Designing a minibinder for Xylella fastidiosa guanylate kinase

A tryptophan on a beta strand marks this site on guanylate kinase from Xylella fastidiosa, alongside helices bearing both hydrophobic and charged residues. All structures and binding outcomes here are computed estimates, untested by experiment.

Target sequence: MRGTLYIVSASSGTGKSSIVNATLERDQQIALSISFTSRQPRPNERHAQHYYFVSADEFQRMIEAGDFFEYALVHGDWKGTARQSVEPQLAAGHDVLLEIDWQGARQVRSKIPDAISIFILPPSRAALEERLRKRGQDSEEVIHLRLAAAHEEMAHYDEFDYTIINEHFETAVSEMSAIFTASRLRRQTQKIRHANLIQTLLTP

Starting binder, 72 residues: MVNVRFSPEQVVLLRKREEGDLERVLKRVLDYLASRGYSVDDDGGFYFEMSLEDAQKAFRLIREFLERRRRQ

The predicted pose of the binder on its target:
Amino acid sequence: MRGTLYIVSASSGTGKSSIVNATLERDQQIALSISFTSRQPRPNERHAQHYYFVSADEFQRMIEAGDFFEYALVHGDWKGTARQSVEPQLAAGHDVLLEIDWQGARQVRSKIPDAISIFILPPSRAALEERLRKRGQDSEEVIHLRLAAAHEEMAHYDEFDYTIINEHFETAVSEMSAIFTASRLRRQTQKIRHANLIQTLLTP
Amino acid sequence: MVNVRFSPEQVVLLRKREEGDLERVLKRVLDYLASRGYSVDDDGGFYFEMSLEDAQKAFRLIREFLERRRRQ
């Protein structure tokens, strides 16, 4: 049975990566897809753990070969989701999670329309602003632009199947876990997983 | 056409290129990014679909200013 693909997106200031990481620590049935990027690794990043770090030339050759479900230029560097990071795992029956933005989510859904998509929102405008201001000594102009960018991102929440409001971290993690669990309980999934039990129960 | 995401700082630069010296505006944005050690992808952004040529030109100018900043 083919695994389920999940997409998680958010506006900045919502703590998406922390929620995803905590959820995946609790749910061993879902693998995080490792993206490809042409940027240099940061000191705490390792190849094949955080990203597949490749040259821009190699990334472009992969584009020409049709190797990506989605890709974009992000702040000047290529970033994308390769088919090889997703398709073999789904075919083997493993669930996969993509941590990508709304543009990437559109590209993936055009190719895998049964993917389950989740958008994370902040609990209030005030909380969003407070979180963005804590990033340091940004000017008021930069902070207003960060808020405007977050508003543009949040305007796409309704393209997604589920919305999580991250007011309380543990609640948001539990809600994401509930989506994964509920997906596994769908009739078609359970019919295959427990075929022998169901056959036994239905045999007169 | 390719999907492109600019940071808020980069959008300031792109908006101001019509009004003045692009190099001076780019320098302010690049100096800020360098001073922050900015390479975190968790920041929001402004989203575009544009030609690869236009995107490469914009980001090439940004890279050139970062190189200049590093040498100073």

Each round makes substitutions in the running best, initially the starting binder.

Would you expect E18→Q, G44→S and F59→S to help this binder engage the target?

Result: No, they are predicted to hinder it and are dropped. On binder helix 3, F59 lies against target L73, H75 and G76, whereas serine hydrogen-bonds to target W78. In the binder's loops, S44 gains bonds to target H75 and R146, and position 18 stays unengaged. Binder Q10 loses its bond to the target H75 backbone, which may contribute.

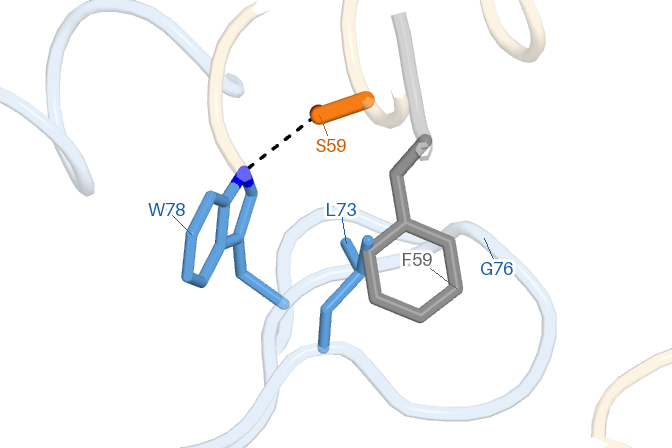
F59→S near target L73, G76 and W78, with the old binder laid onto the new pose (old side chain gray, new orange, target blue). These views use one predicted model apiece and draw its polar contacts as dashes; some don't hold up in repeat predictions, and the text doesn't count them.

Might E19→S, L26→R and Q56→I make this a weaker binder?

Result: It is predicted to be stronger, in fact, and all three carry forward. Isoleucine replaces a helix 3 glutamine that grazes target Q60, but none of the new residues makes a lasting contact. The benefit may be indirect, as binder V2 now meets target W78 and binder V12 meets target V142.

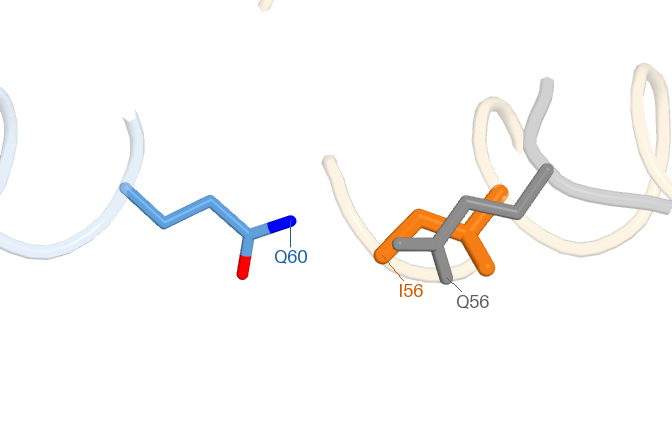
Q56→I near target Q60.

What's the binding outcome of E18→Q, D43→E and F59→S?

Result: A predicted improvement, giving a new running best. Binder S59 retains contact with target L73, binder I62 settles against target G76, and binder N3 gains a hydrogen bond to target Q103. Neither loop substitution engages the target. E18→Q and F59→S also appear in the unsuccessful first round, so the accompanying residues seem to matter.

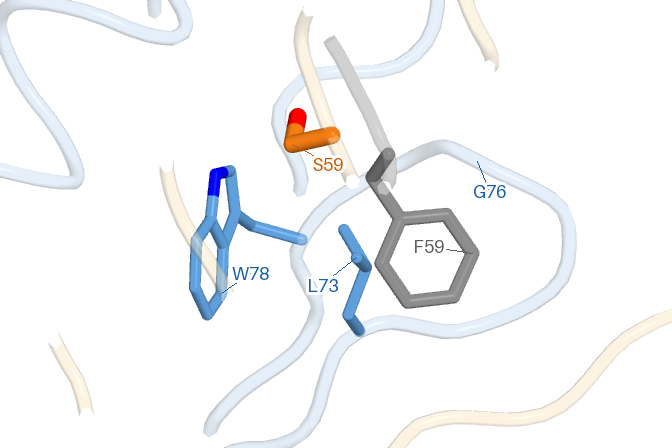
F59→S near target L73, G76 and W78, with the old binder laid onto the new pose.

Relative to the running best, is the variant with P8→A and F46→L tighter or looser?

Result: Slightly tighter in the model, and both are kept. On binder helix 1, alanine preserves proline's contacts with target L145 and R146 and adds V142. The loop leucine covers target L145 and A149 as phenylalanine does, suggesting that this hydrophobic patch needs no aromatic ring.

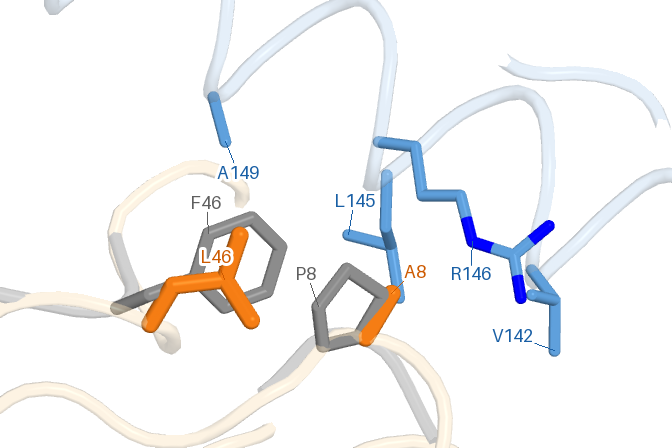
P8→A and F46→L near target V142, L145, R146 and A149.

Would you expect A8→I and I62→L to help engagement?

Result: No, they are expected to hinder it, and neither stays. Binder I8 touches the same residues as alanine, but nearby E9 and V11 lose packing, possibly through crowding. On helix 3, leucine only brushes target G76, where the differently branched isoleucine rests steadily.

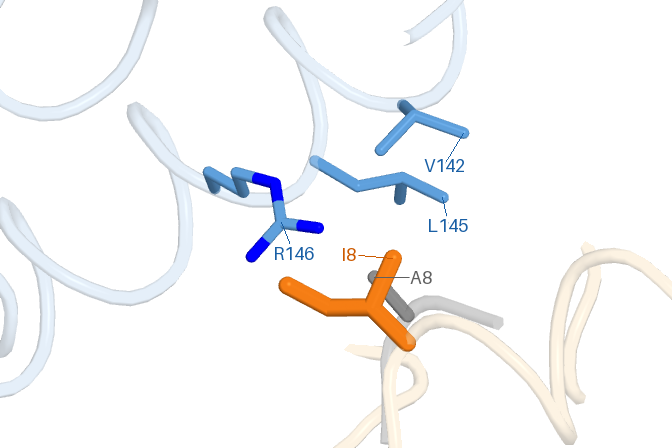
A8→I near target V142, L145 and R146.

Could you tell whether L52→I, S59→H and I62→H weaken this binder?

Result: Yes, it is predicted to be far weaker, so these helix 3 substitutions are discarded. Binder I52 still meets target I63, and binder H59 preserves serine's bond to the target G76 backbone. Binder H62, however, loses G76, and binder A55 leaves target W78. Two polar rings may fit this face poorly.

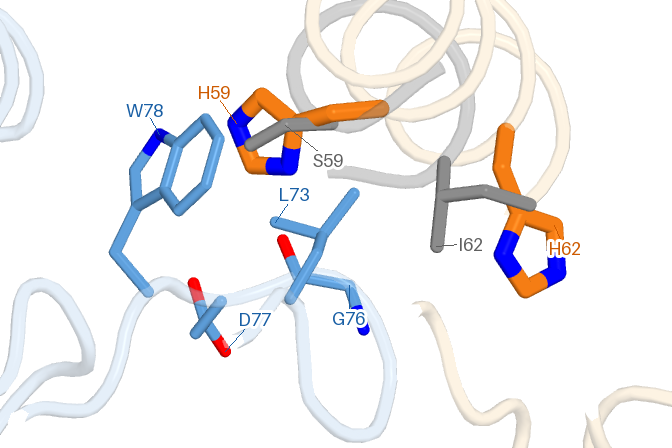
S59→H and I62→H near target L73, G76, D77 and W78.

What's the binding outcome of S7→T, V12→Y and Y47→H?

Result: A large predicted reduction, and the running best stands. Binder T7 keeps target H75, while binder Y12 adds target S139 to valine's contacts. On binder strand 2, histidine trades tyrosine's packing against target A149 and E152, and its bond to E153, for a bond to E152. That lost coverage is a plausible cause, though not an isolated one.

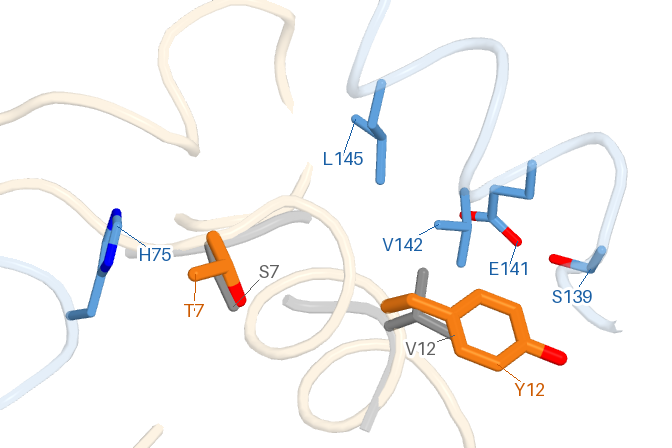
V12→Y and S7→T near target H75, S139, E141 and V142.

Relative to the running best, do R5→M, Y47→M and L52→Q tighten or loosen binding?

Result: Neither; predicted affinity is about the same, and they are not adopted. On binder strand 1, M5 loses arginine's salt bridges to target D101 and E153 but keeps the backbone bonds to L73 and H75. Binder M47 still covers target A149 and E152, and binder Q52 adds a bond to target Y71. Gains may offset losses, or the bridges may matter little.

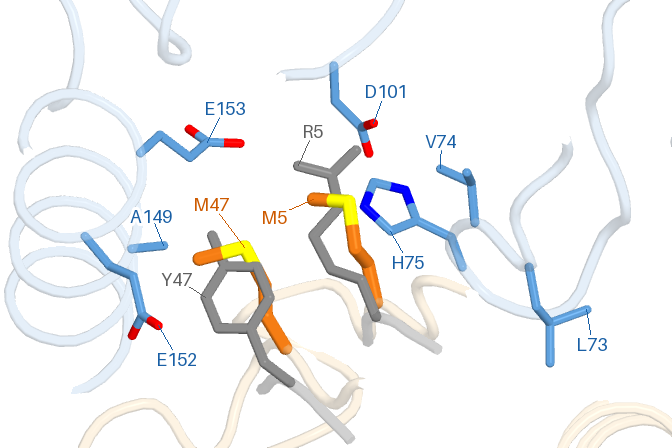
R5→M and Y47→M near target L73, H75, D101, A149, E152 and E153.

Would you expect R5→K, S59→F and R68→A to aid engagement?

Result: No, modeled engagement suffers, and the set is dropped. Binder K5 pairs with target E153 but loses D101, and binder position 68 stays unengaged. Binder F59 touches more of the target, including W78, yet cannot supply serine's hydrogen bond to target G76. Broader contact need not mean a better fit.

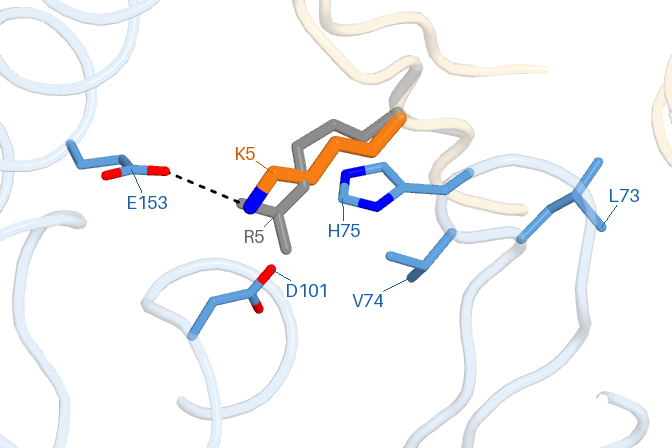
R5→K near target V74, D101 and E153.

Might N3→H and I62→S make this binder weaker?

Result: Yes, far weaker by prediction, so neither is kept. On binder strand 1, histidine preserves asparagine's bonds to target L73 and Q103. The small binder S62 only skims target G76, and binder Q10 loses target H75. A looser hold on that target loop may explain the decline.

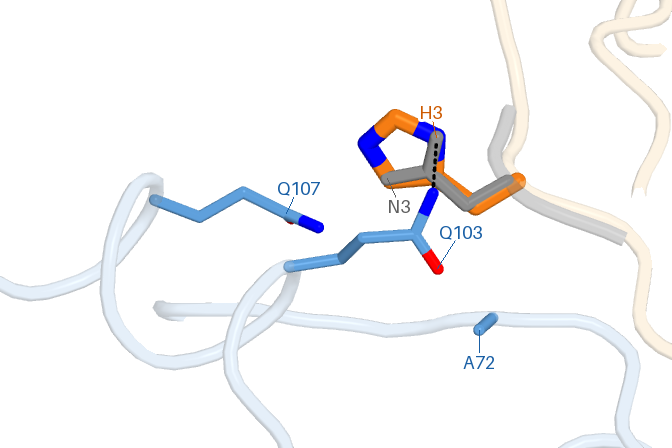
N3→H near target A72, Q103 and Q107.

What's the binding outcome of N3→F, Q10→H and V12→R?

Result: A large computed reduction, and all are rejected. Binder F3 keeps its backbone pairing but lacks the polar side chain that bonds to target Q103. On binder helix 1, H10 and R12 retain their predecessors' contacts, while A8 and E9 lose target V142. Arginine's bulk may disturb this helix's seating.

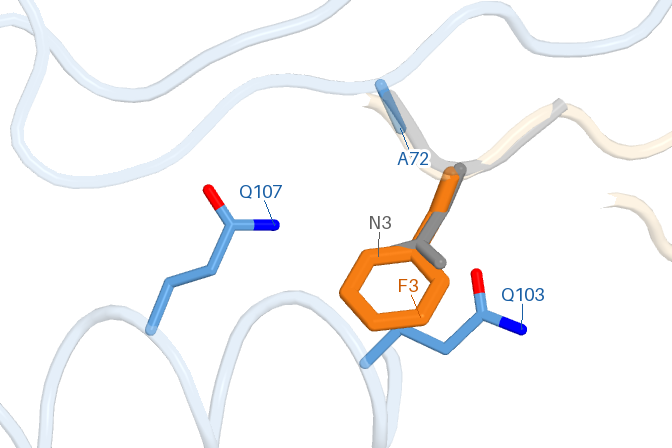
N3→F near target A72, Q103 and Q107.

Against the running best, is the variant with Y32→F, G44→S and R68→A tighter or looser?

Result: Slightly tighter by prediction, and all three carry forward. These binder positions, in helix 2, a loop and helix 3, have no lasting target contact before or after. The contacts do not explain the gain.

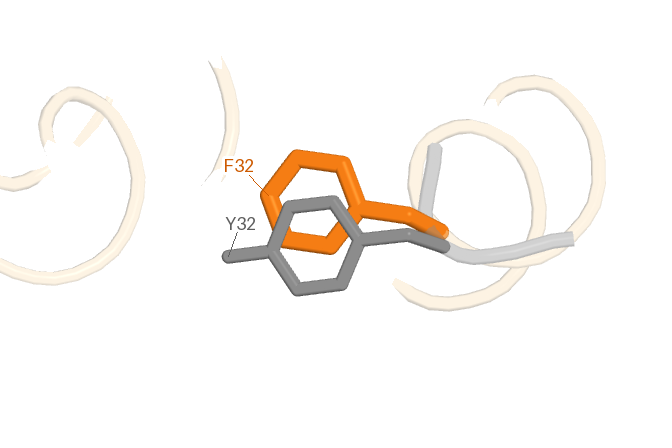
Y32→F, with no target residue close enough to draw.

Would you expect R5→L and L46→F to help this binder engage?

Result: No, predicted engagement seems unaffected, and the running best stays. Binder L5 keeps the backbone pairing and exchanges a salt bridge with target D101 for packing against V74. Binder F46 adds target A148 to leucine's contacts. Again, arginine appears replaceable at binder position 5.

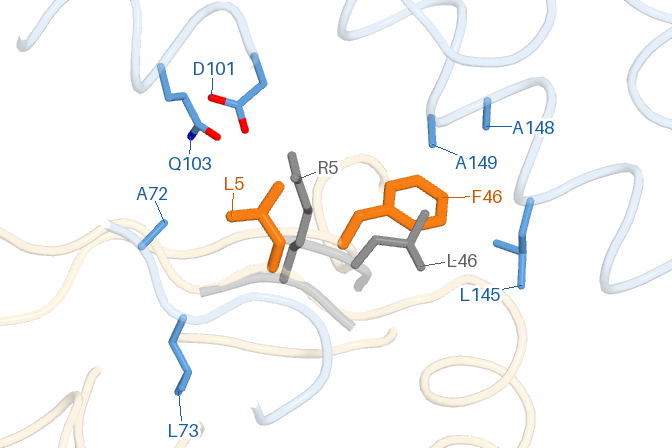
R5→L and L46→F near target L73, D101, L145, A148 and A149.

Could you say whether Q10→H, I56→W and I62→S weaken binding?

Result: Yes, predicted binding is weaker, and they are set aside. Binder W56 reaches beyond target Q60 to target A56 and W78. However, binder H10 loses glutamine's hold on target H75, and binder S62 scarcely reaches target G76. The added packing apparently cannot compensate.

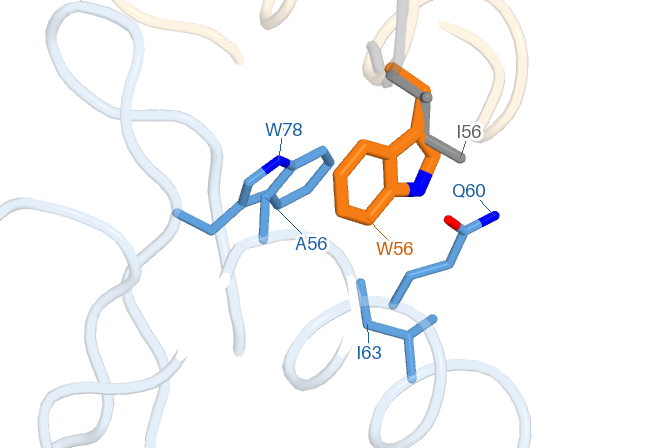
I56→W near target A56, Q60, I63 and W78.

What's the binding outcome of N3→Y, A8→P and I56→E?

Result: A slight predicted reduction, so none is kept. Binder Y3 loses the bond to target Q103, and binder P8 swaps target V142 for R146. Binder E56 still touches target Q60 but brings negative charge near target E64, which may repel it.

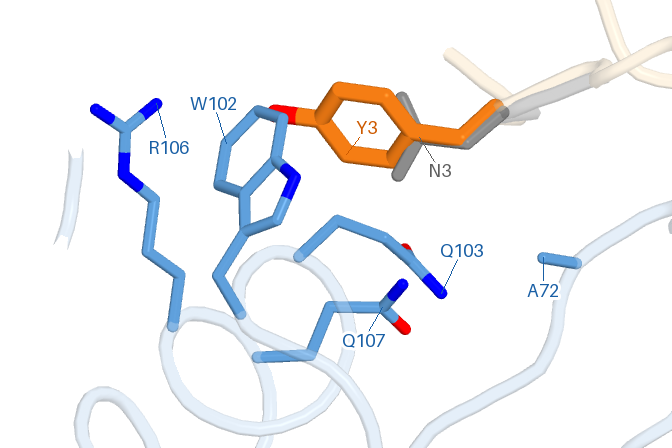
N3→Y near target W102, Q103 and Q107.

The overall best, predicted to bind far better than the start, comes from round 12. It carries P8→A, E18→Q, E19→S, L26→R, Y32→F, D43→E, G44→S, F46→L, Q56→I, F59→S and R68→A.

Final sequence: MVNVRFSAEQVVLLRKRQSGDLERVRKRVLDFLASRGYSVDDESGLYFEMSLEDAIKASRLIREFLEARRRQ

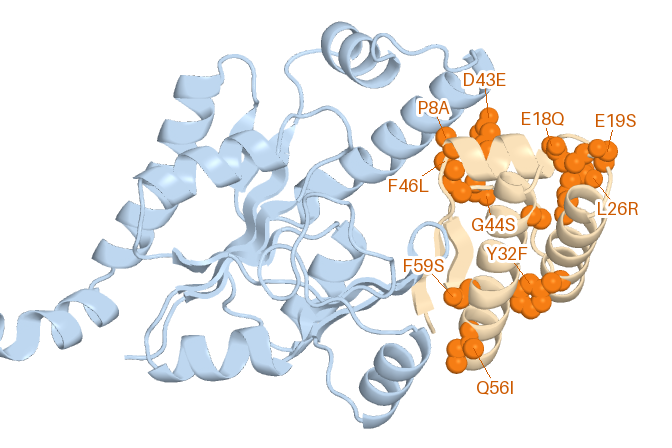
The final complex, with the target pale blue, the binder pale orange and side chains that differ from the start as orange spheres.

Because every round combines substitutions, preferences at single positions are inferences. The predictions favor a binder strand whose positions 3 and 5 pair with the backbone of target L73 and H75, with asparagine at 3 bonding to target Q103. Around target H75 and G76, they favor glutamine at binder position 10, a small hydrogen-bonding serine at 59 and isoleucine at 62.

Over target V142, L145 and A149, the favored binder residues are compact and nonpolar at 8 and 12, leucine or phenylalanine at 46, and tyrosine or perhaps methionine at 47. Salt bridges border this patch, from binder E9 to target R146 and from binder R15 and K16 to target E141. The predictions discourage rings at binder position 3, bulky residues at 12, histidine at 47 and replacements for I62 that loosen contact with target G76.